# A nanobody against a Bacillota PTS EIIB type-4 domain-containing protein

Target sequence: MSLNLVRVDDRLIHGQVLLMWTKVRQGDAIILLVDDELANDPFLKEVFINAGNGLGKKVYIFTVEQAIEKVPKAISGKKKYYLISKKIEQLYLLKKKGVDFGKEIIFGTASKAEGTEKVYNNVYLSPNDMKYCEYLNAQGIDIQFKLIPDEKGLTFKEVQSNYKGG

Starting nanobody, numbered sequentially along its chain: QVQLVESGGGLVQAGGSLRLSCAASGLTFTLGVMGWFRQAPGKEREFVAAINLKGSPIYADSVKGRFTISRDNSKNTQYLQMNSLKPEDTAVYYCAAVPAGPGRYGYSDLYWGQGTQVTVSS

Predicted starting complex, target first:
Amino acid sequence: MSLNLVRVDDRLIHGQVLLMWTKVRQGDAIILLVDDELANDPFLKEVFINAGNGLGKKVYIFTVEQAIEKVPKAISGKKKYYLISKKIEQLYLLKKKGVDFGKEIIFGTASKAEGTEKVYNNVYLSPNDMKYCEYLNAQGIDIQFKLIPDEKGLTFKEVQSNYKGG
Amino acid sequence: QVQLVESGGGLVQAGGSLRLSCAASGLTFTLGVMGWFRQAPGKEREFVAAINLKGSPIYADSVKGRFTISRDNSKNTQYLQMNSLKPEDTAVYYCAAVPAGPGRYGYSDLYWGQGTQVTVSS
Repeated sequence: MSLNLVRVDDRLIHGQVLLMWTKVRQGDAIILLVDDELANDPFLKEVFINAGNGLGKKVYIFTVEQAIEKVPKAISGKKKYYLISKKIEQLYLLKKKGVDFGKEIIFGTASKAEGTEKVYNNVYLSPNDMKYCEYLNAQGIDIQFKLIPDEKGLTFKEVQSNYKGG
Repeated sequence: QVQLVESGGGLVQAGGSLRLSCAASGLTFTLGVMGWFRQAPGKEREFVAAINLKGSPIYADSVKGRFTISRDNSKNTQYLQMNSLKPEDTAVYYCAAVPAGPGRYGYSDLYWGQGTQVTVSS
């Protein structure tokens, strides 16, 4: 599998955090999964492309619809990629469409919003987010909640057992 | 305090030209991507142009070929040369910038200027 890091980060390129991951996971380029609003935003796209250049990595920005075709093509090549989604929902949608992105998701961040519950440092999940994680876990995907490589973090099963539902 | 200050706006006849400037002051960091947005009355703010630290520009389709963005890193200043102006270019023009390097940026994280009015009469 040419995806060496599959990560959820609501900030997409979280500077110093992603730099730490680059020291333990080889990656030649970054694929960002984003909503339509960001995908159609020329300024923010340039900001993220420039941020990736600061890490020495080319950045590709896709919606889920584009990623259904683009991700399999990218990972069939020789380059190693990081796949970073803004939300867990986007990885759920890719999996529902039959895209194979491996058996591990590093859940880094999800910001607090109405109807969300804190499940780990920097991670707030809605009941829908929990359903997306449940589906992905049932497909044999290990979801680890951690920000940096060296922390213990939580497994999805641990998060699920503590989740109250709001 | 980081401040972005636009200048060069004004009233011009259709077909005319204006040059906008945006100077940054109070910086404790290097600016990365810089750009221009505009907002006409009753409309949402829209993207006009951006330029990265290496000087590579991008443009909205509506201004491509007529507008040129540039930057002078020694002065922390960006410029928007607006040629062949049309009445539909009438708007308040805002400059924007982000710090250089990787970071966490949405529109709430950008530095914004106060805006300069551009009015293009028929």

All structures and changes in binding described here are computational predictions, not measurements.

## 1. G103T and Y107R

The nanobody substitutions G103T and Y107R, both in CDR3, are expected to reduce affinity sharply. In the starting design, G103 lies lightly against target R11, I13, H14 and G15, while Y107 hydrogen-bonds to target D41 and packs against D41 and L44. Arginine might seem a natural partner for that aspartate, but the variant cannot be placed reliably on the target. Either the missing ring or the bulk added at a glycine could be responsible. The starting design remains the baseline.

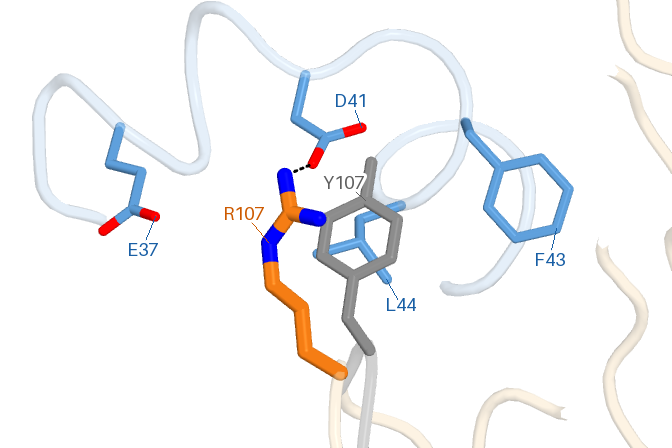
Y107R near target E37, D41, F43 and L44, with the old side chain in gray, the new one in orange and target residues in blue. Only one of the repeated predictions is pictured each time, with dashes for its possible hydrogen bonds; the text counts only contacts that most of the models share.

## 2. N52R and R104Y

With N52R in CDR2 and R104Y in CDR3, the nanobody is expected to be a stronger binder. N52 offers target E46 a hydrogen bond; the longer, charged R52 forms a salt bridge with it and packs against both E46 and I49. R104 sits close to the like charge of target R11, whereas the neutral Y104 only grazes target V47 and A51.

Nearby, the backbone of nanobody P99 gains a hydrogen bond to target N50, Y105 moves onto target R11, and some packing on target V47 is lost. Forming an ion pair and relieving a repulsion are both plausible benefits, though their shares cannot be separated. This variant becomes the baseline.

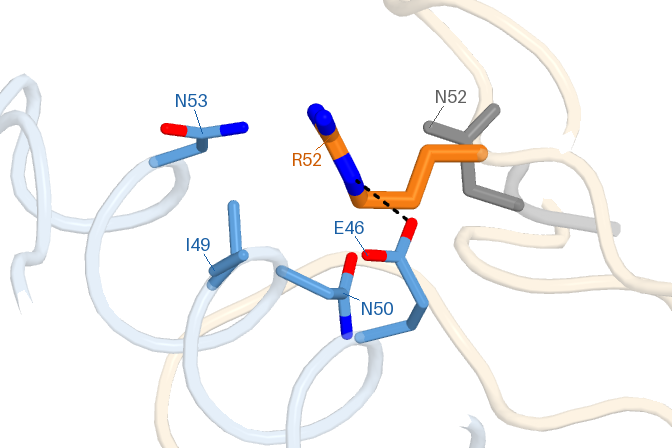
N52R beside target E46, I49, N50 and N53.

## 3. G106A and Y107E

Making G106A and Y107E in CDR3 is expected to reduce affinity. A106 loses the glycine's faint contact with target L44. Y107 hydrogen-bonds to target D41 and packs against D41, F43 and L44, but E107 only skims L44. Glutamate probably suits this site poorly, since it lacks a broad packing face and shares the charge of D41. New packing by nanobody V98 and Y105 does not make up the difference, and the baseline stands.

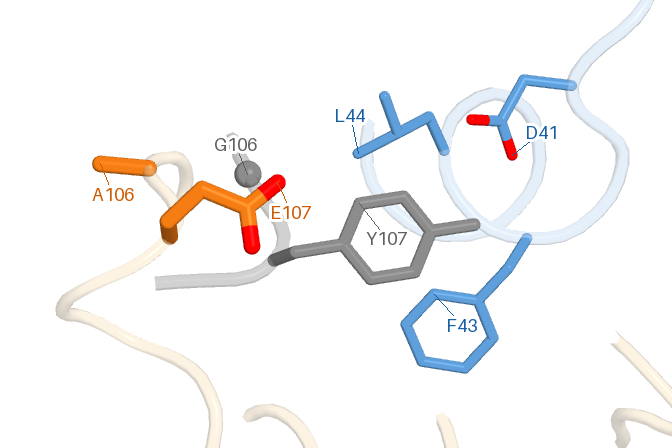
Y107E and G106A with target D41, F43 and L44.

## 4. R52N and I58S

A variant carrying R52N and I58S in CDR2 is expected to be a weaker binder. The salt bridge to target E46 reverts to a hydrogen bond, and packing on target I49 disappears. I58 rests on target P42 and E46, while the small, polar S58 makes no lasting contact. Both substitutions withdraw from E46 and its surroundings, which likely explains the loss. Neither is kept.

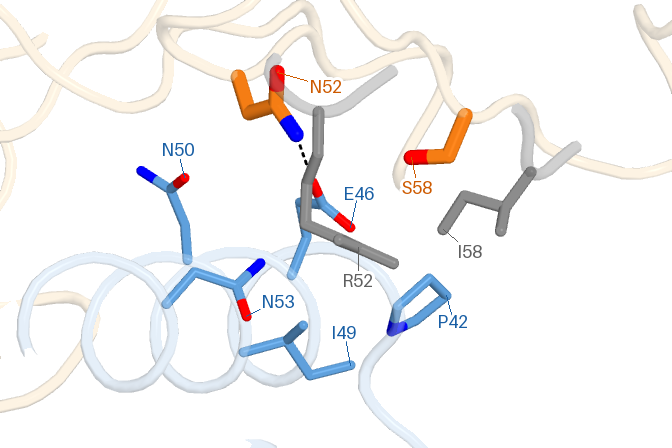
R52N and I58S facing target P42, E46, I49, N50 and N53.

## 5. V33T and R52V

Combining V33T in CDR1 with R52V is expected to reduce affinity greatly. V33 packs against target F43, E46 and N50; threonine, similar in shape but more polar, packs against F43 and V47 instead. V52 is short and uncharged, so it only brushes target E46 and N50 and cannot form the salt bridge. The backbone hydrogen bond from nanobody P99 to target N50 also goes. Losing the ion pair is a likely cause, although T33 may contribute. The baseline is unchanged.

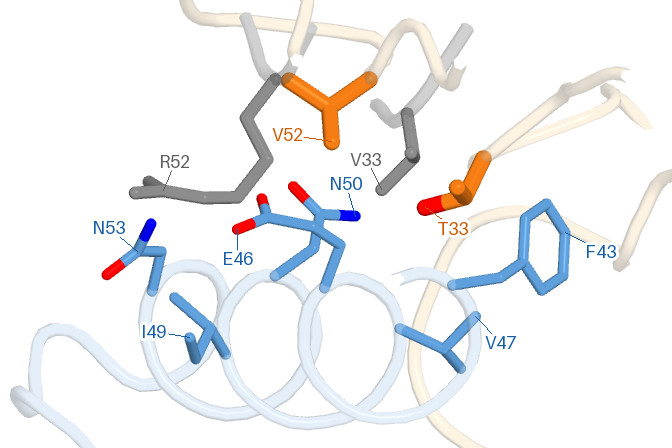
V33T and R52V with target F43, E46, V47, I49, N50 and N53.

## 6. K54R and Y107F

The pair K54R, in CDR2, and Y107F is expected to reduce affinity. Neither lysine nor arginine at nanobody position 54 holds a steady contact, which directs attention to position 107. Phenylalanine is tyrosine without its hydroxyl: F107 keeps the packing on target L44 but loses the hydrogen bond to D41 and the packing on D41 and F43. The hydroxyl may therefore help to seat the whole ring, though an indirect effect of R54 is not excluded. The baseline keeps K54 and Y107.

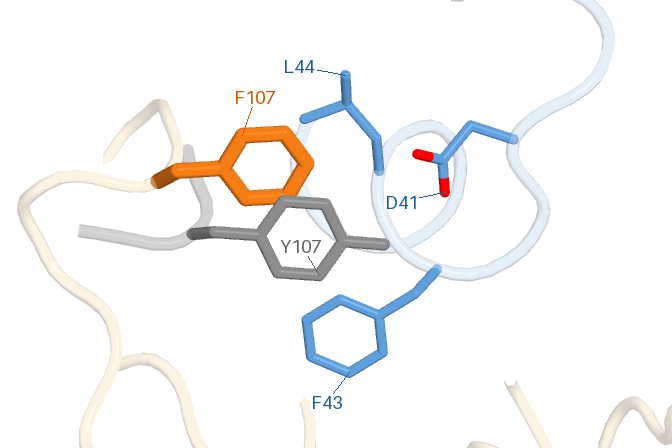
Y107F next to target D41, F43 and L44.

## 7. A50R and R52L

With A50R and R52L in CDR2, the variant is expected to be a far weaker binder. No dependable pose emerges, so only the old contacts can guide interpretation. A50 packs against target F43, where a long, charged side chain may not fit. Leucine at 52 could supply nonpolar surface but no charge for target E46. Moving the arginine to this nearby position does not appear to preserve its role, and the variant is set aside.

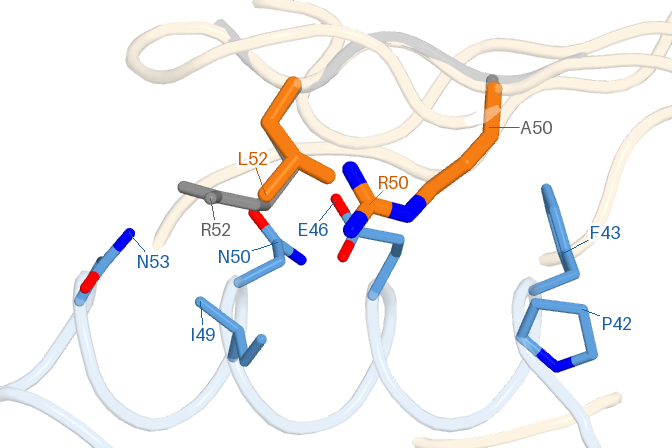
R52L and A50R, with the variant laid onto the baseline's pose, near target P42, F43, E46, I49, N50 and N53.

## 8. R52H and G106M

R52H together with G106M in CDR3 is expected to reduce affinity markedly. The position of the bound nanobody again becomes uncertain. Histidine is shorter than arginine and mostly uncharged at neutral pH, so it is probably a poor partner for target E46. Methionine adds bulk where G106 just reaches target L44, and it may also restrict the loop's backbone. The baseline stays as it is.

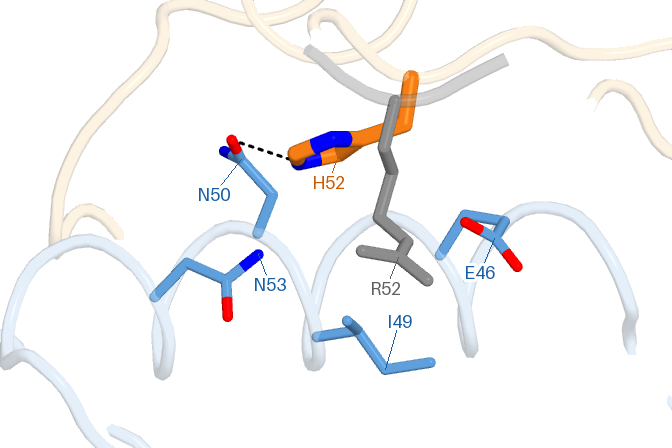
R52H near target E46, I49, N50 and N53.

## 9. P99M and Y107W

The CDR3 substitutions P99M and Y107W are expected to make a much weaker binder. M99 only grazes target N50, without the backbone hydrogen bond that P99 makes. W107, despite its larger ring, has just a marginal contact with target L44 and no hydrogen bond to D41. Nanobody P102 also comes away from target G54 and L55. Such scattered losses suggest that the loop as a whole sits differently. Neither substitution is carried forward.

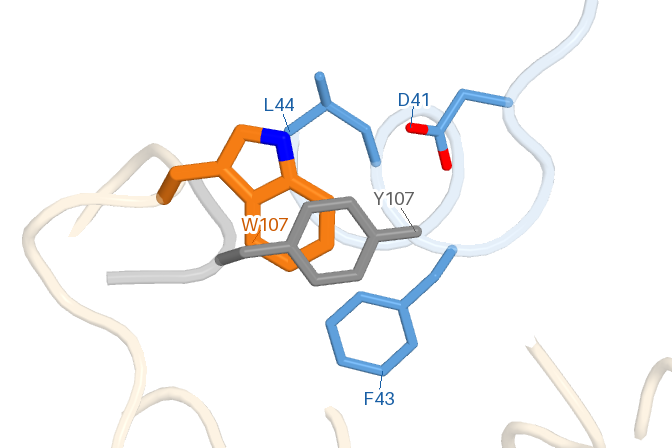
Y107W with target D41, F43 and L44.

## 10. V33A and P99K

Introducing V33A in CDR1 and P99K in CDR3 is expected to reduce affinity severely. The variant has no well-defined binding mode. Alanine removes the branches with which V33 packs against target F43, E46 and N50, while lysine replaces a rigid proline whose backbone bonds to N50. A gap in the packing and a looser loop are both reasonable explanations. The baseline is retained.

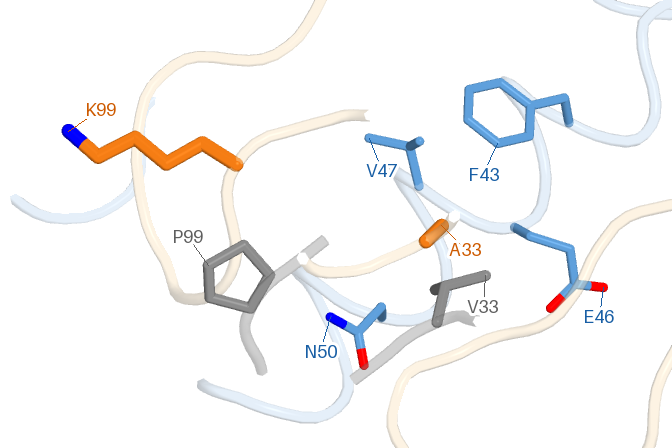
V33A and P99K near target F43, E46, V47 and N50.

## 11. R52N and Y107K

The variant with R52N and Y107K is expected to be a far weaker binder. N52 now only skims target E46 and N50. K107 abandons the tyrosine's site at target D41, F43 and L44 and makes a faint contact with E37. Nanobody D109 gains a salt bridge to target R11, but P99 loses its hydrogen bond to target N50. An ion pair elsewhere does not seem to compensate for these losses, and the baseline holds.

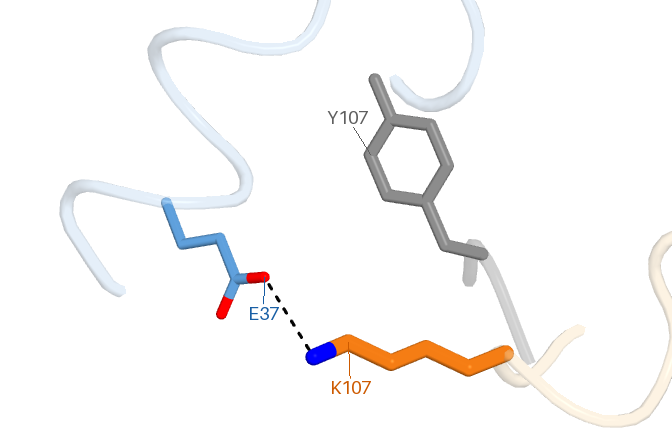
Y107K near target E37, with the baseline nanobody laid onto the variant's pose.

## 12. R52K and P102Q

R52K with P102Q in CDR3 is expected to leave affinity essentially unchanged. K52 preserves the salt bridge to target E46 and packs against E46, I49 and N50, which suggests that a long, positively charged side chain is what matters here. Position 102 trades proline's packing on target A51, G54 and L55 for a glutamine hydrogen bond to R11. The backbone of nanobody G101 bonds to that of target G15, while P99 loses its bond to target N50. These exchanges may roughly cancel. With no clear gain, the baseline keeps R52 and P102.

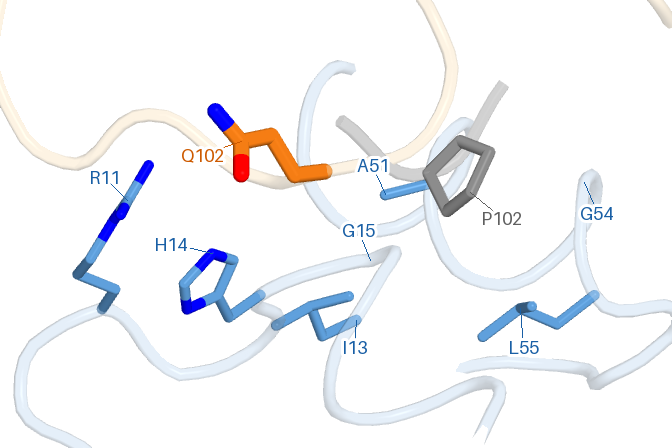
P102Q among target R11, I13, H14, G15, A51, G54 and L55.

## 13. G32Y and R52L

Pairing G32Y in CDR1 with R52L is expected to reduce affinity substantially. No trustworthy arrangement of the complex results. G32 lies just within reach of target N50, where a tyrosine ring may be too large, and leucine again leaves target E46 without a countercharge. Both L52 variants fare badly, but each also puts a large residue in place of a small one, so leucine's own cost is unresolved. The baseline is unaltered.

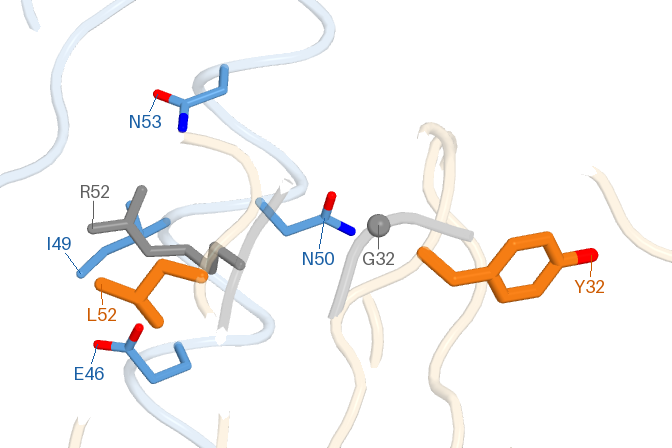
R52L and G32Y, with the variant superimposed on the baseline's pose, near target E46, I49, N50 and N53.

## 14. P99E and Y105G

With P99E and Y105G in CDR3, a weaker binder is expected. E99 keeps the backbone hydrogen bond to target N50, so that bond does not strictly need proline. G105 has no ring to pack against target R11 and is only loosely in touch with R11, V47 and F48. The lost aromatic surface may account for the result, as may the greater flexibility that both substitutions allow. Neither enters the baseline.

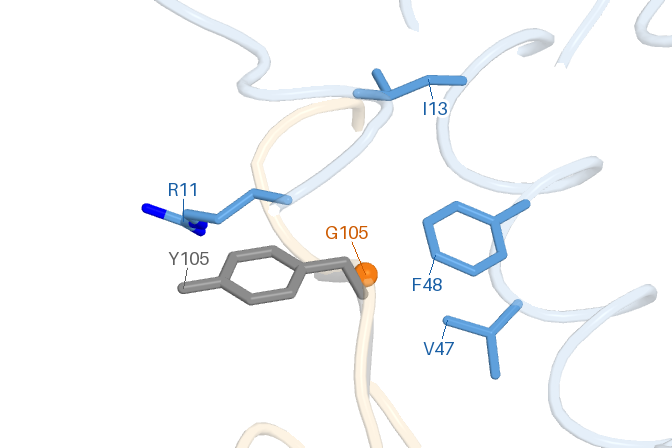
Y105G beside target R11, I13, V47 and F48.

## 15. I58V and S108G

I58V in CDR2 and S108G in CDR3 are together expected to enhance affinity. V58 keeps the isoleucine's packing on target E46, which the earlier serine did not, but gives up target P42. Neither serine nor glycine at nanobody position 108 has a steady contact. The contacts do not explain the gain; glycine may let CDR3 settle more comfortably, but that is conjecture. Both substitutions join the baseline.

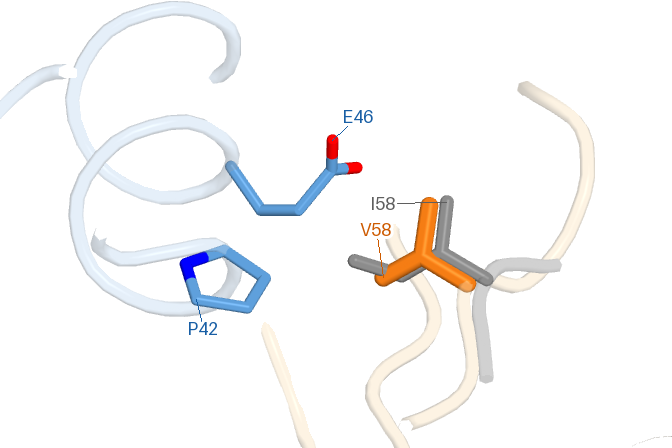
I58V against target P42 and E46.

## 16. A100G and L110R

The variant bearing A100G and L110R in CDR3 is expected to be a stronger binder. G100, like the alanine, only brushes target N50. R110 packs against target F43 as the leucine does, a role that arginine's hydrocarbon stem and flat guanidinium group can both serve. Its charge might also suit the nearby acidic target D41, but no salt bridge appears, and the unchanged contacts leave the gain unexplained. This variant is the new baseline.

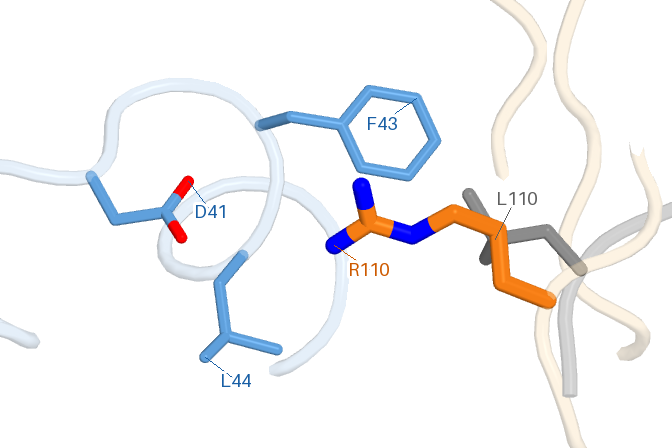
L110R with target D41, F43 and L44.

## 17. R52N and R110L

Restoring the starting residues through R52N and R110L is expected to reduce affinity sharply. In this baseline, R52 forms its salt bridge with target E46 and packs against E46, I49 and N50; N52 retains only a slight contact with E46. L110 still packs on target F43. Nanobody Y107 loses a hydrogen bond that it makes in this baseline to the backbone of target R11. The pattern points again to position 52, though the reversal at 110 may share the cost. Both arginines stay.

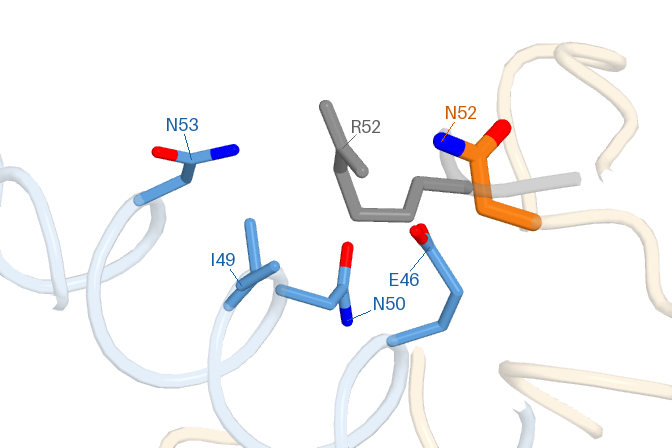
R52N facing target E46, I49, N50 and N53.

## What the predictions favor

The best design is variant 16, which carries N52R, I58V, A100G, R104Y, S108G and L110R. It has a confidently modelled interface and is expected to be a much stronger binder than the starting nanobody.

Final sequence: QVQLVESGGGLVQAGGSLRLSCAASGLTFTLGVMGWFRQAPGKEREFVAAIRLKGSPVYADSVKGRFTISRDNSKNTQYLQMNSLKPEDTAVYYCAAVPGGPGYYGYGDRYWGQGTQVTVSS

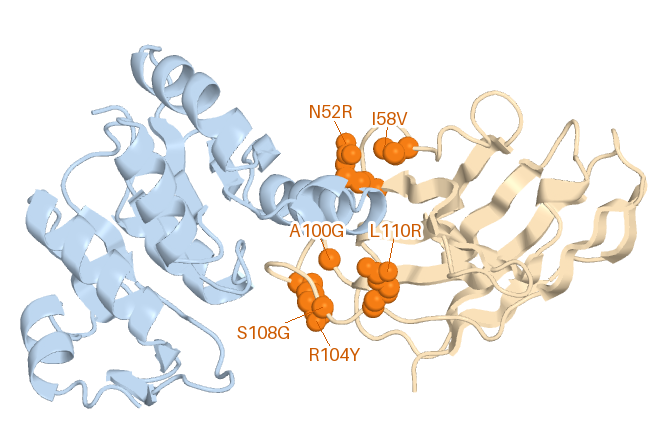
The whole final complex, with the target in pale blue, the nanobody in pale orange and side chains that differ from the start as orange spheres.

The predictions favor a binder that surrounds target F43 and pairs a positive charge with E46, both on one helical stretch. F43 is enclosed by nanobody V33, F37, F47, A50, A96, V98 and R110, with V33 and V98 also covering target V47. This calls for mostly nonpolar side chains, compact at 33 and 50, although arginine is accommodated at 110. Target E46 is best served by arginine or lysine at nanobody position 52, flanked by valines at 33 and 58. Every variant that gives up the positive charge at 52 is predicted to bind more weakly, though each carries a second substitution.

In CDR3, the predictions favor tyrosine at 105 and 107. In the final model, Y105 packs against target G15, Q16 and L19. Y107 no longer sits at target D41, but hydrogen-bonds with R11 and packs against R11, V47 and F48. Since its partners shift between models, the preference for tyrosine is better supported than any particular contact. A neutral residue at 104 and glycines at 100 and 108 accompany predicted gains, without being individually established.

The changes to avoid are short or uncharged residues at 52, replacement of Y107 even by another aromatic, and a like charge at 104 facing target R11. More tentatively, the predictions disfavor added bulk at 32, 50, 103 and 106, loss of packing at 33, 58 and 105, and replacement of P99.